The target was the HicB-like antitoxin of toxin-antitoxin system domain-containing protein.

Target sequence: MKFPVVLHKDEGSDYGVIVPDVPGCFSAGFSVSQALDNVQEALALHFEGLVADGEALPQAQEVDVHVANPDYADGVWAVVEFDVTPYLGKAVRFNATLPENLLQRIDERVKRDHRYASRSGFLASAALRELAVAH

Starting minibinder sequence: SGPFMELLMEKMKEARKLLGERELEELYEISKKIARILDVMFERRAAKLGSEEEKRELYQEVLKMFMYSFEFSLKVMKKKYRERQ

This is the structural model for those sequences.
Amino acid sequence: MKFPVVLHKDEGSDYGVIVPDVPGCFSAGFSVSQALDNVQEALALHFEGLVADGEALPQAQEVDVHVANPDYADGVWAVVEFDVTPYLGKAVRFNATLPENLLQRIDERVKRDHRYASRSGFLASAALRELAVAH
Amino acid sequence: SGPFMELLMEKMKEARKLLGERELEELYEISKKIARILDVMFERRAAKLGSEEEKRELYQEVLKMFMYSFEFSLKVMKKKYRERQ
């Protein structure tokens, strides 16, 4: 899942990071690389807590949703890839049918695109994107 | 409780002077979640360190995350409070 993040540089060359779509998810560091590494662990711990509490998982929105918010003024925007799969629960087998040509297109995409480890991985990613669509 | 939850309770005493009761409660609920996460992060990382100097340096790094998150959250709550008056 691709989360927009906003970075601010404070005095002393320190960096703060906010994840707007994950309320309460912050990091900081002495460098951009360190701050972004810290945001990965902050996201992981935040999602662990949500699962433990039985709360809904946050969905990533496009950076466009956030750029006009004055609370994030003067920040630099980036996108962080975070693997939410461990927090979706145990894999459950199910049966479904899809049009033959659609399945073929999915399987070809999985074969050539390293982001997808399997047909199941592709379908999970697609479902997450569709569930994140606001009306 | 861990060191960042304790630090939060100290910071909340100062924040009480700056906010209305609604904004103070909201600040606490957000910051409590953050402080608990940072206590876990500190504990897990510190368990991999052998020296007190390394643990002290780690504390300063995690403290920077706490202070950044608290000051940002406080700024947002102060703005909400001013706009509600």

However plausible they seem, all structures and binding effects described here were computed, not measured.

The first variant carried the binder substitution R44→V and was predicted to bind far worse than the starting design. On helix 2 of the binder, R44 had formed a salt bridge with target E48. Valine has neither the charge nor the reach for that pairing, which probably explained why the variant could not be placed reliably on the target. The starting design remained the parent sequence, meaning the best design so far, from which each variant was made and against which it was judged.

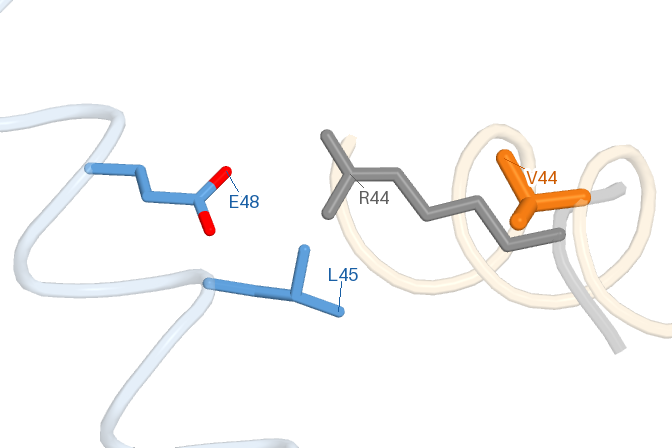
Binder R44→V overlaid on the parent's pose, with the old side chain in gray, the new one in orange and target L45 and E48 in blue. Dashes in these pictures mark polar contacts in a single prediction; the discussion ignores those that don't recur across predictions.

I37→L together with R44→Y had a strongly negative predicted effect. Binder I37, also on helix 2, had rested against target L45 and H46. Leucine kept that position hydrophobic but moved the side chain's branch point, while tyrosine removed the charge facing target E48. No dependable complex emerged. The lost salt bridge was a likely cause, although the leucine's share could not be separated out.

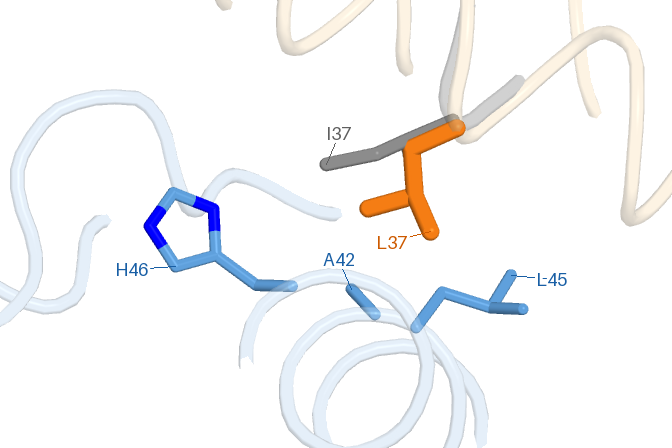
Binder I37→L on the parent's pose, beside target A42, L45 and H46.

With R44→Y and S73→E, the binder was predicted to bind much worse. S73, on binder helix 3, had only grazed target F26, and glutamate would have brought a negative charge near that nonpolar ring. The bound arrangement was uncertain, but this variant also gave up R44, again suggesting that an uncharged side chain was a poor partner for target E48.

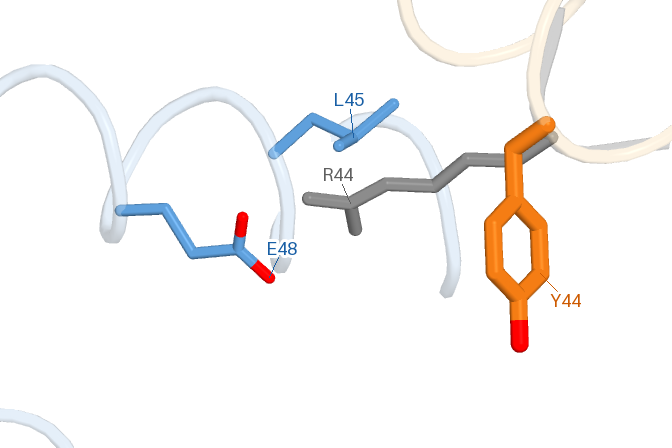
Binder R44→Y superimposed on the parent's pose, near target L45 and E48.

The predicted effect of R45→N alone was strongly negative. From helix 2, binder R45 had made a hydrogen bond to target N38 and a salt bridge with target E41. Asparagine can form hydrogen bonds too, but it is neutral and was probably too short to span these helical residues of the target. The variant had no well-defined position on the target.

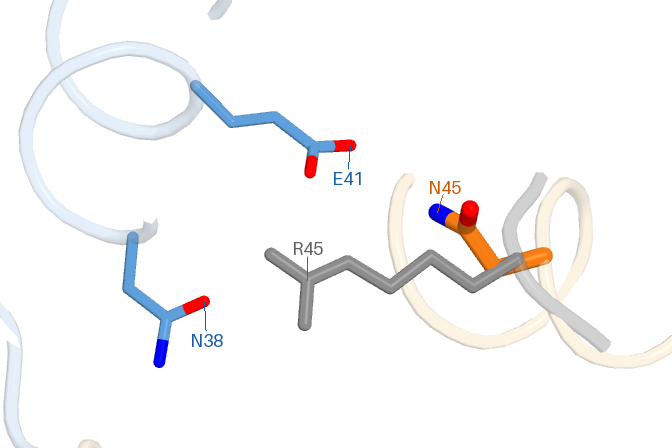
Binder R45→N on the parent's pose, with target N38 and E41.

A variant combining R45→N with F72→S was predicted to bind far worse. Binder F72, on helix 3, had lain among target I18, F26, D71 and Y72, where strand and loop residues meet. A small, polar serine would have left most of that surface uncovered. No reliable complex was obtained, but R45→N had been very damaging by itself, so the result said little about position 72.

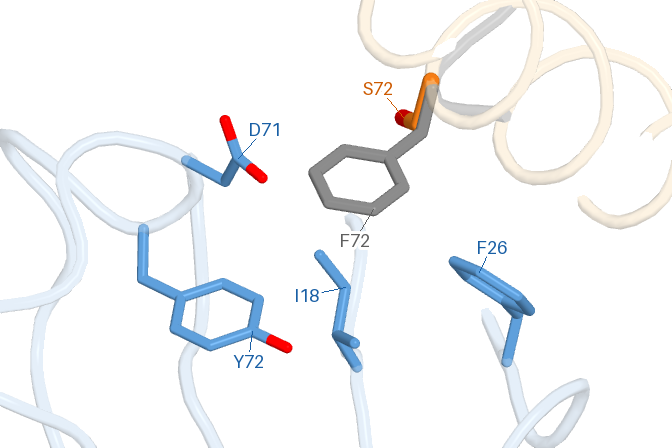
Binder F72→S overlaid on the parent's pose, among target I18, F26, D71 and Y72.

For I34→R with K79→G, the predicted effect was negative. Binder I34, on helix 2, had packed against target G24 and F26, while binder K79, on helix 3, had formed a salt bridge with target D71. Arginine introduced a long, charged side chain at a nonpolar contact, and glycine removed an ion pair and may have loosened the helix. The binding geometry was unresolved, and either substitution could have been responsible. The parent sequence was still the starting design.

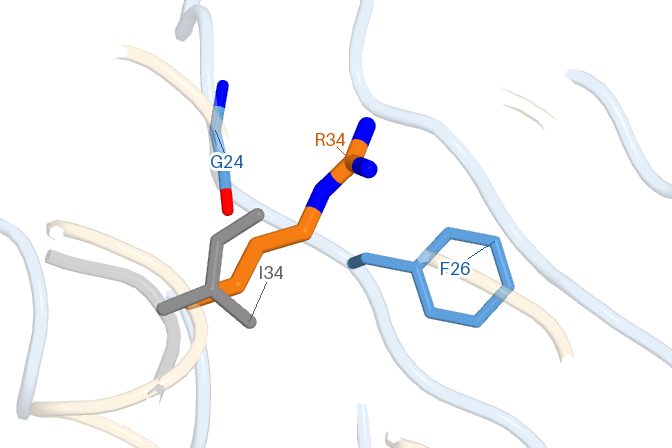
Binder I34→R next to target G24 and F26.

The variant carrying I37→V and Y68→F was predicted to bind better. Binder V37 kept the contacts with target L45 and H46 despite its smaller size. On helix 3, binder Y68 had hydrogen-bonded to target H8 and lain across the target's strand residues G16, V17, I18 and F26. Phenylalanine retained that packing and simply rested against H8. Elsewhere, binder E61 lost its hydrogen bond to target N38.

One possible reading was that this largely nonpolar patch suited a plain aromatic ring, since a buried hydroxyl must shed water and a hydrogen bond does not always repay the cost. The substitutions came together, however, so neither could be credited alone. Both were carried into the new parent sequence.

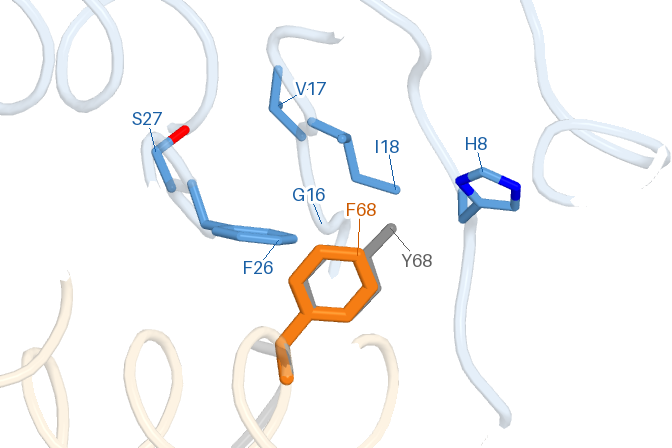
Binder Y68→F against target H8, G16, V17, I18, F26 and S27.

R45→K plus M65→E had a strongly negative predicted effect relative to the new parent sequence. Lysine preserved the positive charge facing target E41, but lacked the broad guanidinium group with which arginine could also engage target N38. Binder M65, on helix 3, had packed against target S27, A28 and N38, where glutamate risked burying a charge with no partner. Both explanations remained tentative, as the variant gave no trustworthy bound structure.

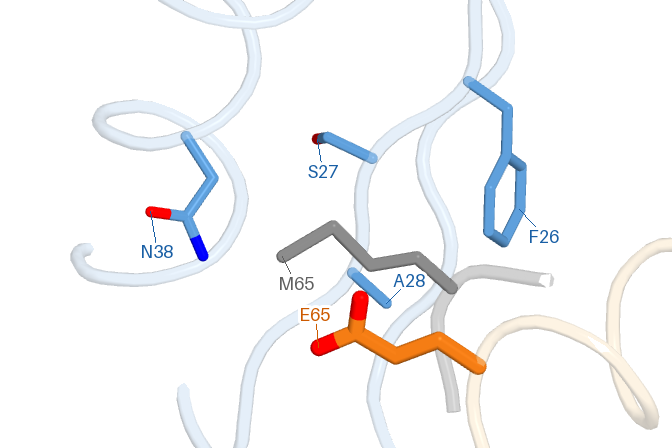
Binder M65→E with target F26, S27, A28 and N38.

On its own, F72→I left the binder predicted to bind much worse. The variant could not be positioned with any certainty, even though isoleucine is hydrophobic. This suggested that the surface formed by target I18, F26, D71 and Y72 needed the reach and flat face of the phenyl ring, which a shorter, branched side chain could not supply.

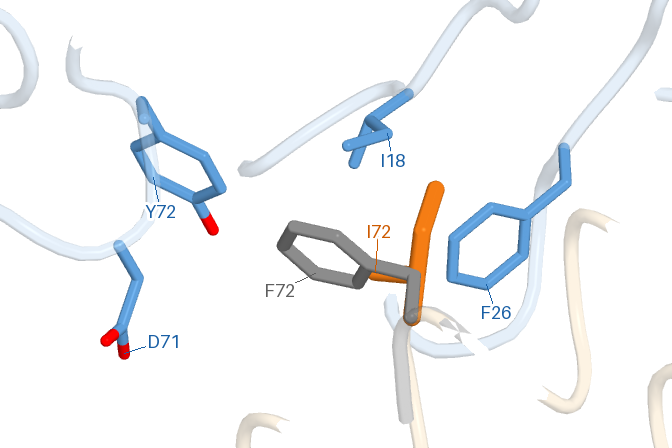
Binder F72→I on the parent's pose, surrounded by target I18, F26, D71 and Y72.

When M41→Q was paired with F72→H, the predicted effect was strongly negative. Binder M41, on helix 2, had lain along the target's helical residues E41, A42 and L45. Glutamine roughly matches methionine in length, and histidine kept a ring at binder position 72, but both are more polar than the residues they replaced. No convincing complex formed in the prediction, perhaps because similar shapes could not make up for lost hydrophobic surface.

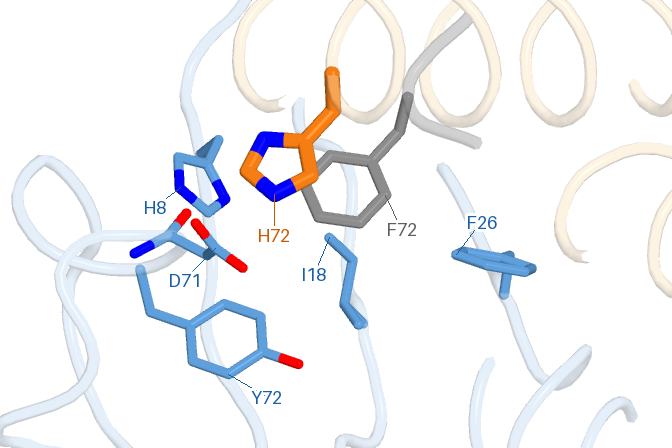
Binder F72→H near target H8, I18, F26, D71 and Y72.

V40→F and V76→H gave a variant predicted to bind far worse. Binder V40, on helix 2, had touched target L45, and binder V76, on helix 3, had touched the target's loop residue D71. Each compact valine became a bulkier ring, so crowding was a reasonable explanation. Without a reliable structure, it could not be traced to either site.

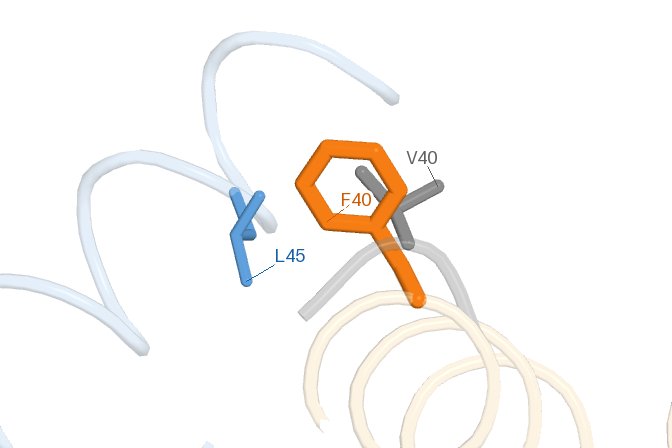
Binder V40→F beside target L45.

The predicted effect of R45→V with S69→F was strongly negative. Valine could reproduce neither of arginine's polar interactions with target N38 and E41, in keeping with the earlier losses at binder position 45. On helix 3, binder S69 had sat against target F26, and a phenyl ring may not have fitted into a serine's space. How this variant would meet the target remained unclear.

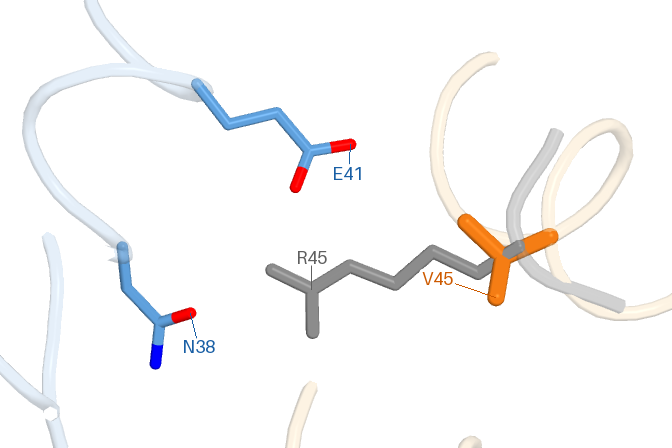
Binder R45→V superimposed on the parent's pose, with target N38 and E41.

With M65→T as its only substitution, the next variant was predicted to bind much worse. Threonine is shorter and more polar than methionine, and probably offered too little nonpolar surface to replace the packing against target S27, A28 and N38. The prediction did not settle on a bound arrangement.

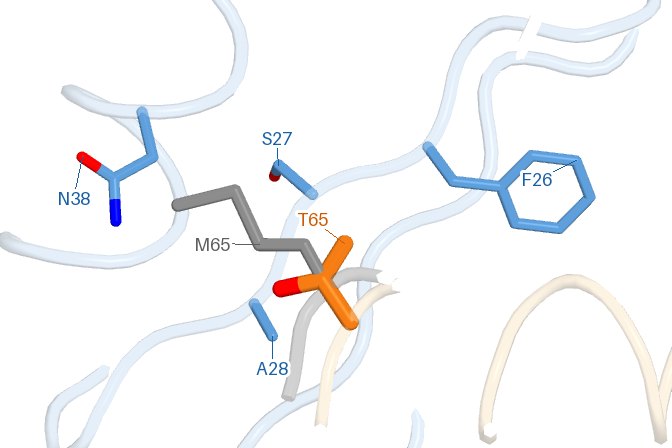
Binder M65→T facing target F26, S27, A28 and N38.

Changing two neighbors on helix 3, F68→S and S69→Y, had a strongly negative predicted effect. The first substitution removed the ring that had covered target H8, G16, V17, I18 and F26. The second put a large ring where a small side chain had met target F26. Adjacent helix positions point in different directions, so the tyrosine was unlikely to fill the vacated space, and no credible complex was found.

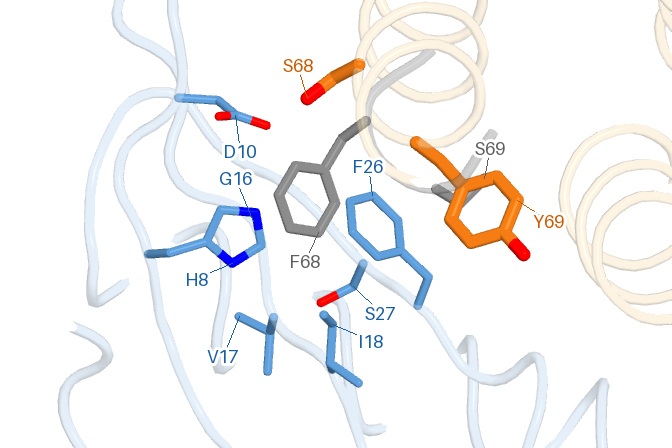
Binder F68→S and S69→Y with target H8, D10, G16, V17, I18, F26 and S27.

A variant with R36→E and F68→Y was predicted to bind worse. Binder R36, on helix 2, had made only marginal contact with target D53, and E36 made no consistent contact with the target. Binder Y68 regained its hydrogen bond to target H8 and kept its packing on the strands, yet this did not prevent the decline. Repulsion between the glutamate and target D53, the cost of burying the hydroxyl, or both could have contributed.

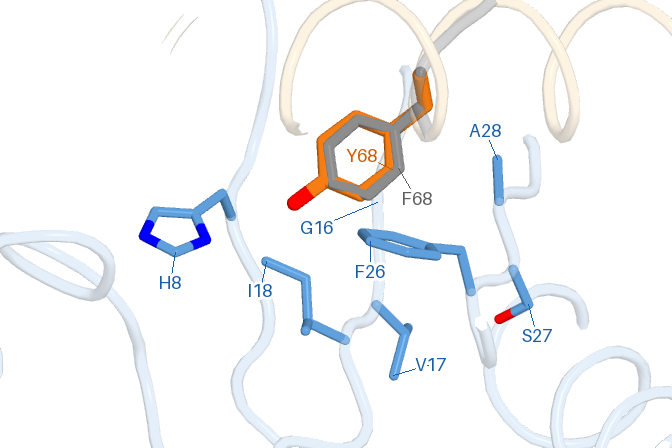
Binder F68→Y among target H8, G16, V17, I18, F26, S27 and A28.

For M41→N alone, the predicted effect was strongly negative. A short, polar amide replaced the flexible, nonpolar chain that had reached target E41, A42 and L45, and the binder's placement became unreliable. The result suggested that binder position 41 depended on length, hydrophobicity or both.

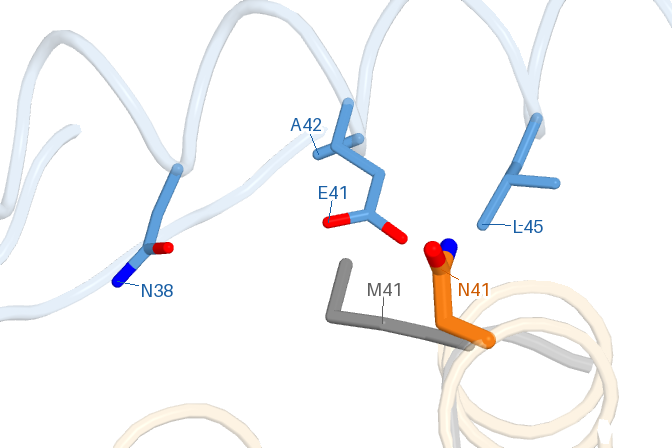
Binder M41→N on the parent's pose, alongside target N38, E41, A42 and L45.

Combining I34→L with F72→I produced a variant predicted to bind far worse. Leucine was a conservative replacement beside target G24 and F26, whereas isoleucine again removed the ring next to target I18 and Y72. No clear binding mode emerged. F72→I had already caused a large loss alone, and the leucine evidently did not rescue it.

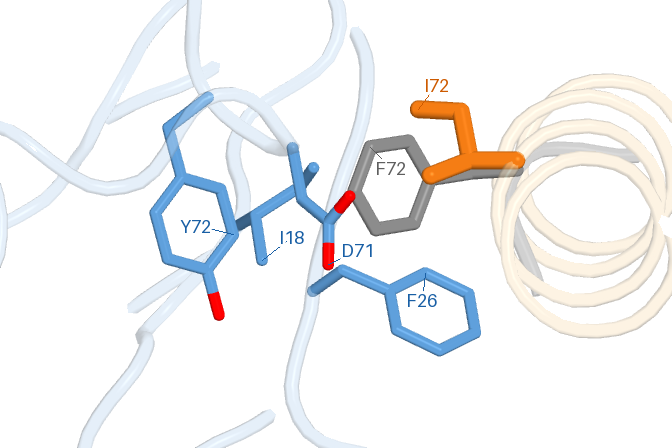
Binder F72→I with target I18, F26, D71 and Y72.

Combining I34→N with M65→I produced a variant predicted to bind far better. Binder N34 still lay against target G24 and F26, so that contact did not require a hydrophobic residue. Binder I65 kept the packing on target S27 and A28 and exchanged the contact with target N38 for one with F26.

Isoleucine branches like threonine but is larger and wholly nonpolar, which may have let it fit the target's strand where threonine had not. That remained an inference, because neither substitution was tried alone. Both joined V37 and F68 in the parent sequence.

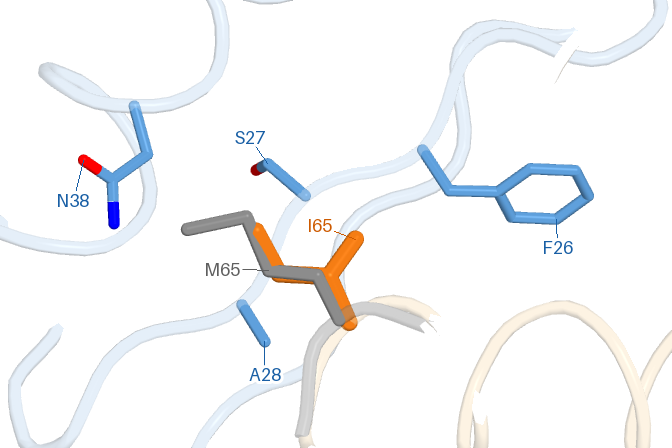
Binder M65→I beside target F26, S27, A28 and N38.

The predicted effect of S69→G was positive. Binder S69 had packed against target F26, whereas glycine only brushed it. Binder I30, on helix 2, gained a contact with that same ring, while binder K33 lost its contact with target H46 and binder M41 lost its contact with target A42. Removing the side chain may have let the helices settle differently around target F26, although these mixed changes did not clearly explain the gain. The substitution was kept.

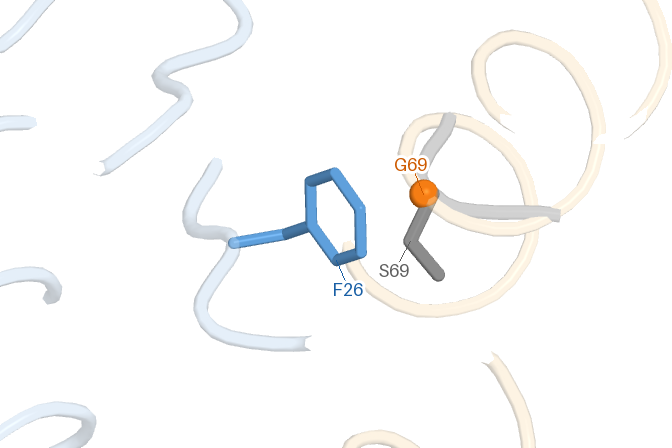
Binder S69→G next to target F26.

The best design overall carried I34→N, I37→V, M65→I, Y68→F and S69→G. It was predicted to bind far better than the starting design, and its interface was modelled with confidence.

Final minibinder sequence: SGPFMELLMEKMKEARKLLGERELEELYEISKKNARVLDVMFERRAAKLGSEEEKRELYQEVLKIFMFGFEFSLKVMKKKYRERQ

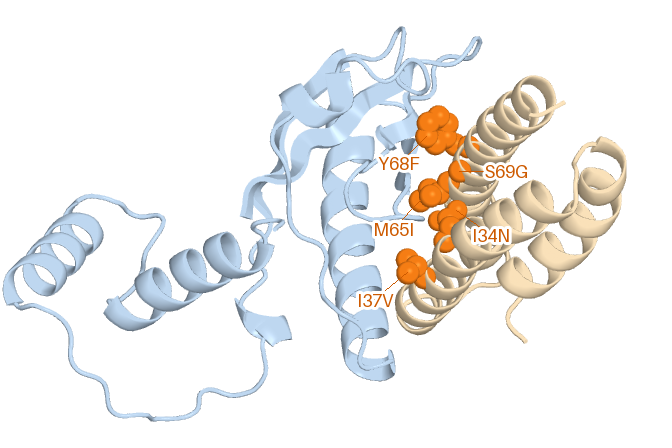
The whole final complex, with the target in pale blue, the binder in pale orange and the side chains that differ from the start as orange spheres.

Overall, the predictions favored close nonpolar packing around target F26 and the nearby strands. On binder helix 3, that meant isoleucine at 65, phenylalanine at 68 and 72, and a minimal residue at 69. On helix 2, valines at 37 and 40 and a long, nonpolar methionine at 41 covered target L45, while position 34 accepted asparagine. Positive side chains complemented the target's acidic residues: binder R44 paired with target E48, and binder R45 with target E41 and N38. In the final model, binder R36, K64 and K79 also formed salt bridges with target D53, D14 and D71, respectively, though none was tested alone.

The clearest things to avoid were losing the arginine at binder position 44 or 45, placing short polar residues at 41 or 65, and giving up the phenyl ring at 72. The predictions also disfavored bulky rings at 40, 69 and 76, serine at 68, and glutamate at 36 or 65, but that evidence came only from paired substitutions.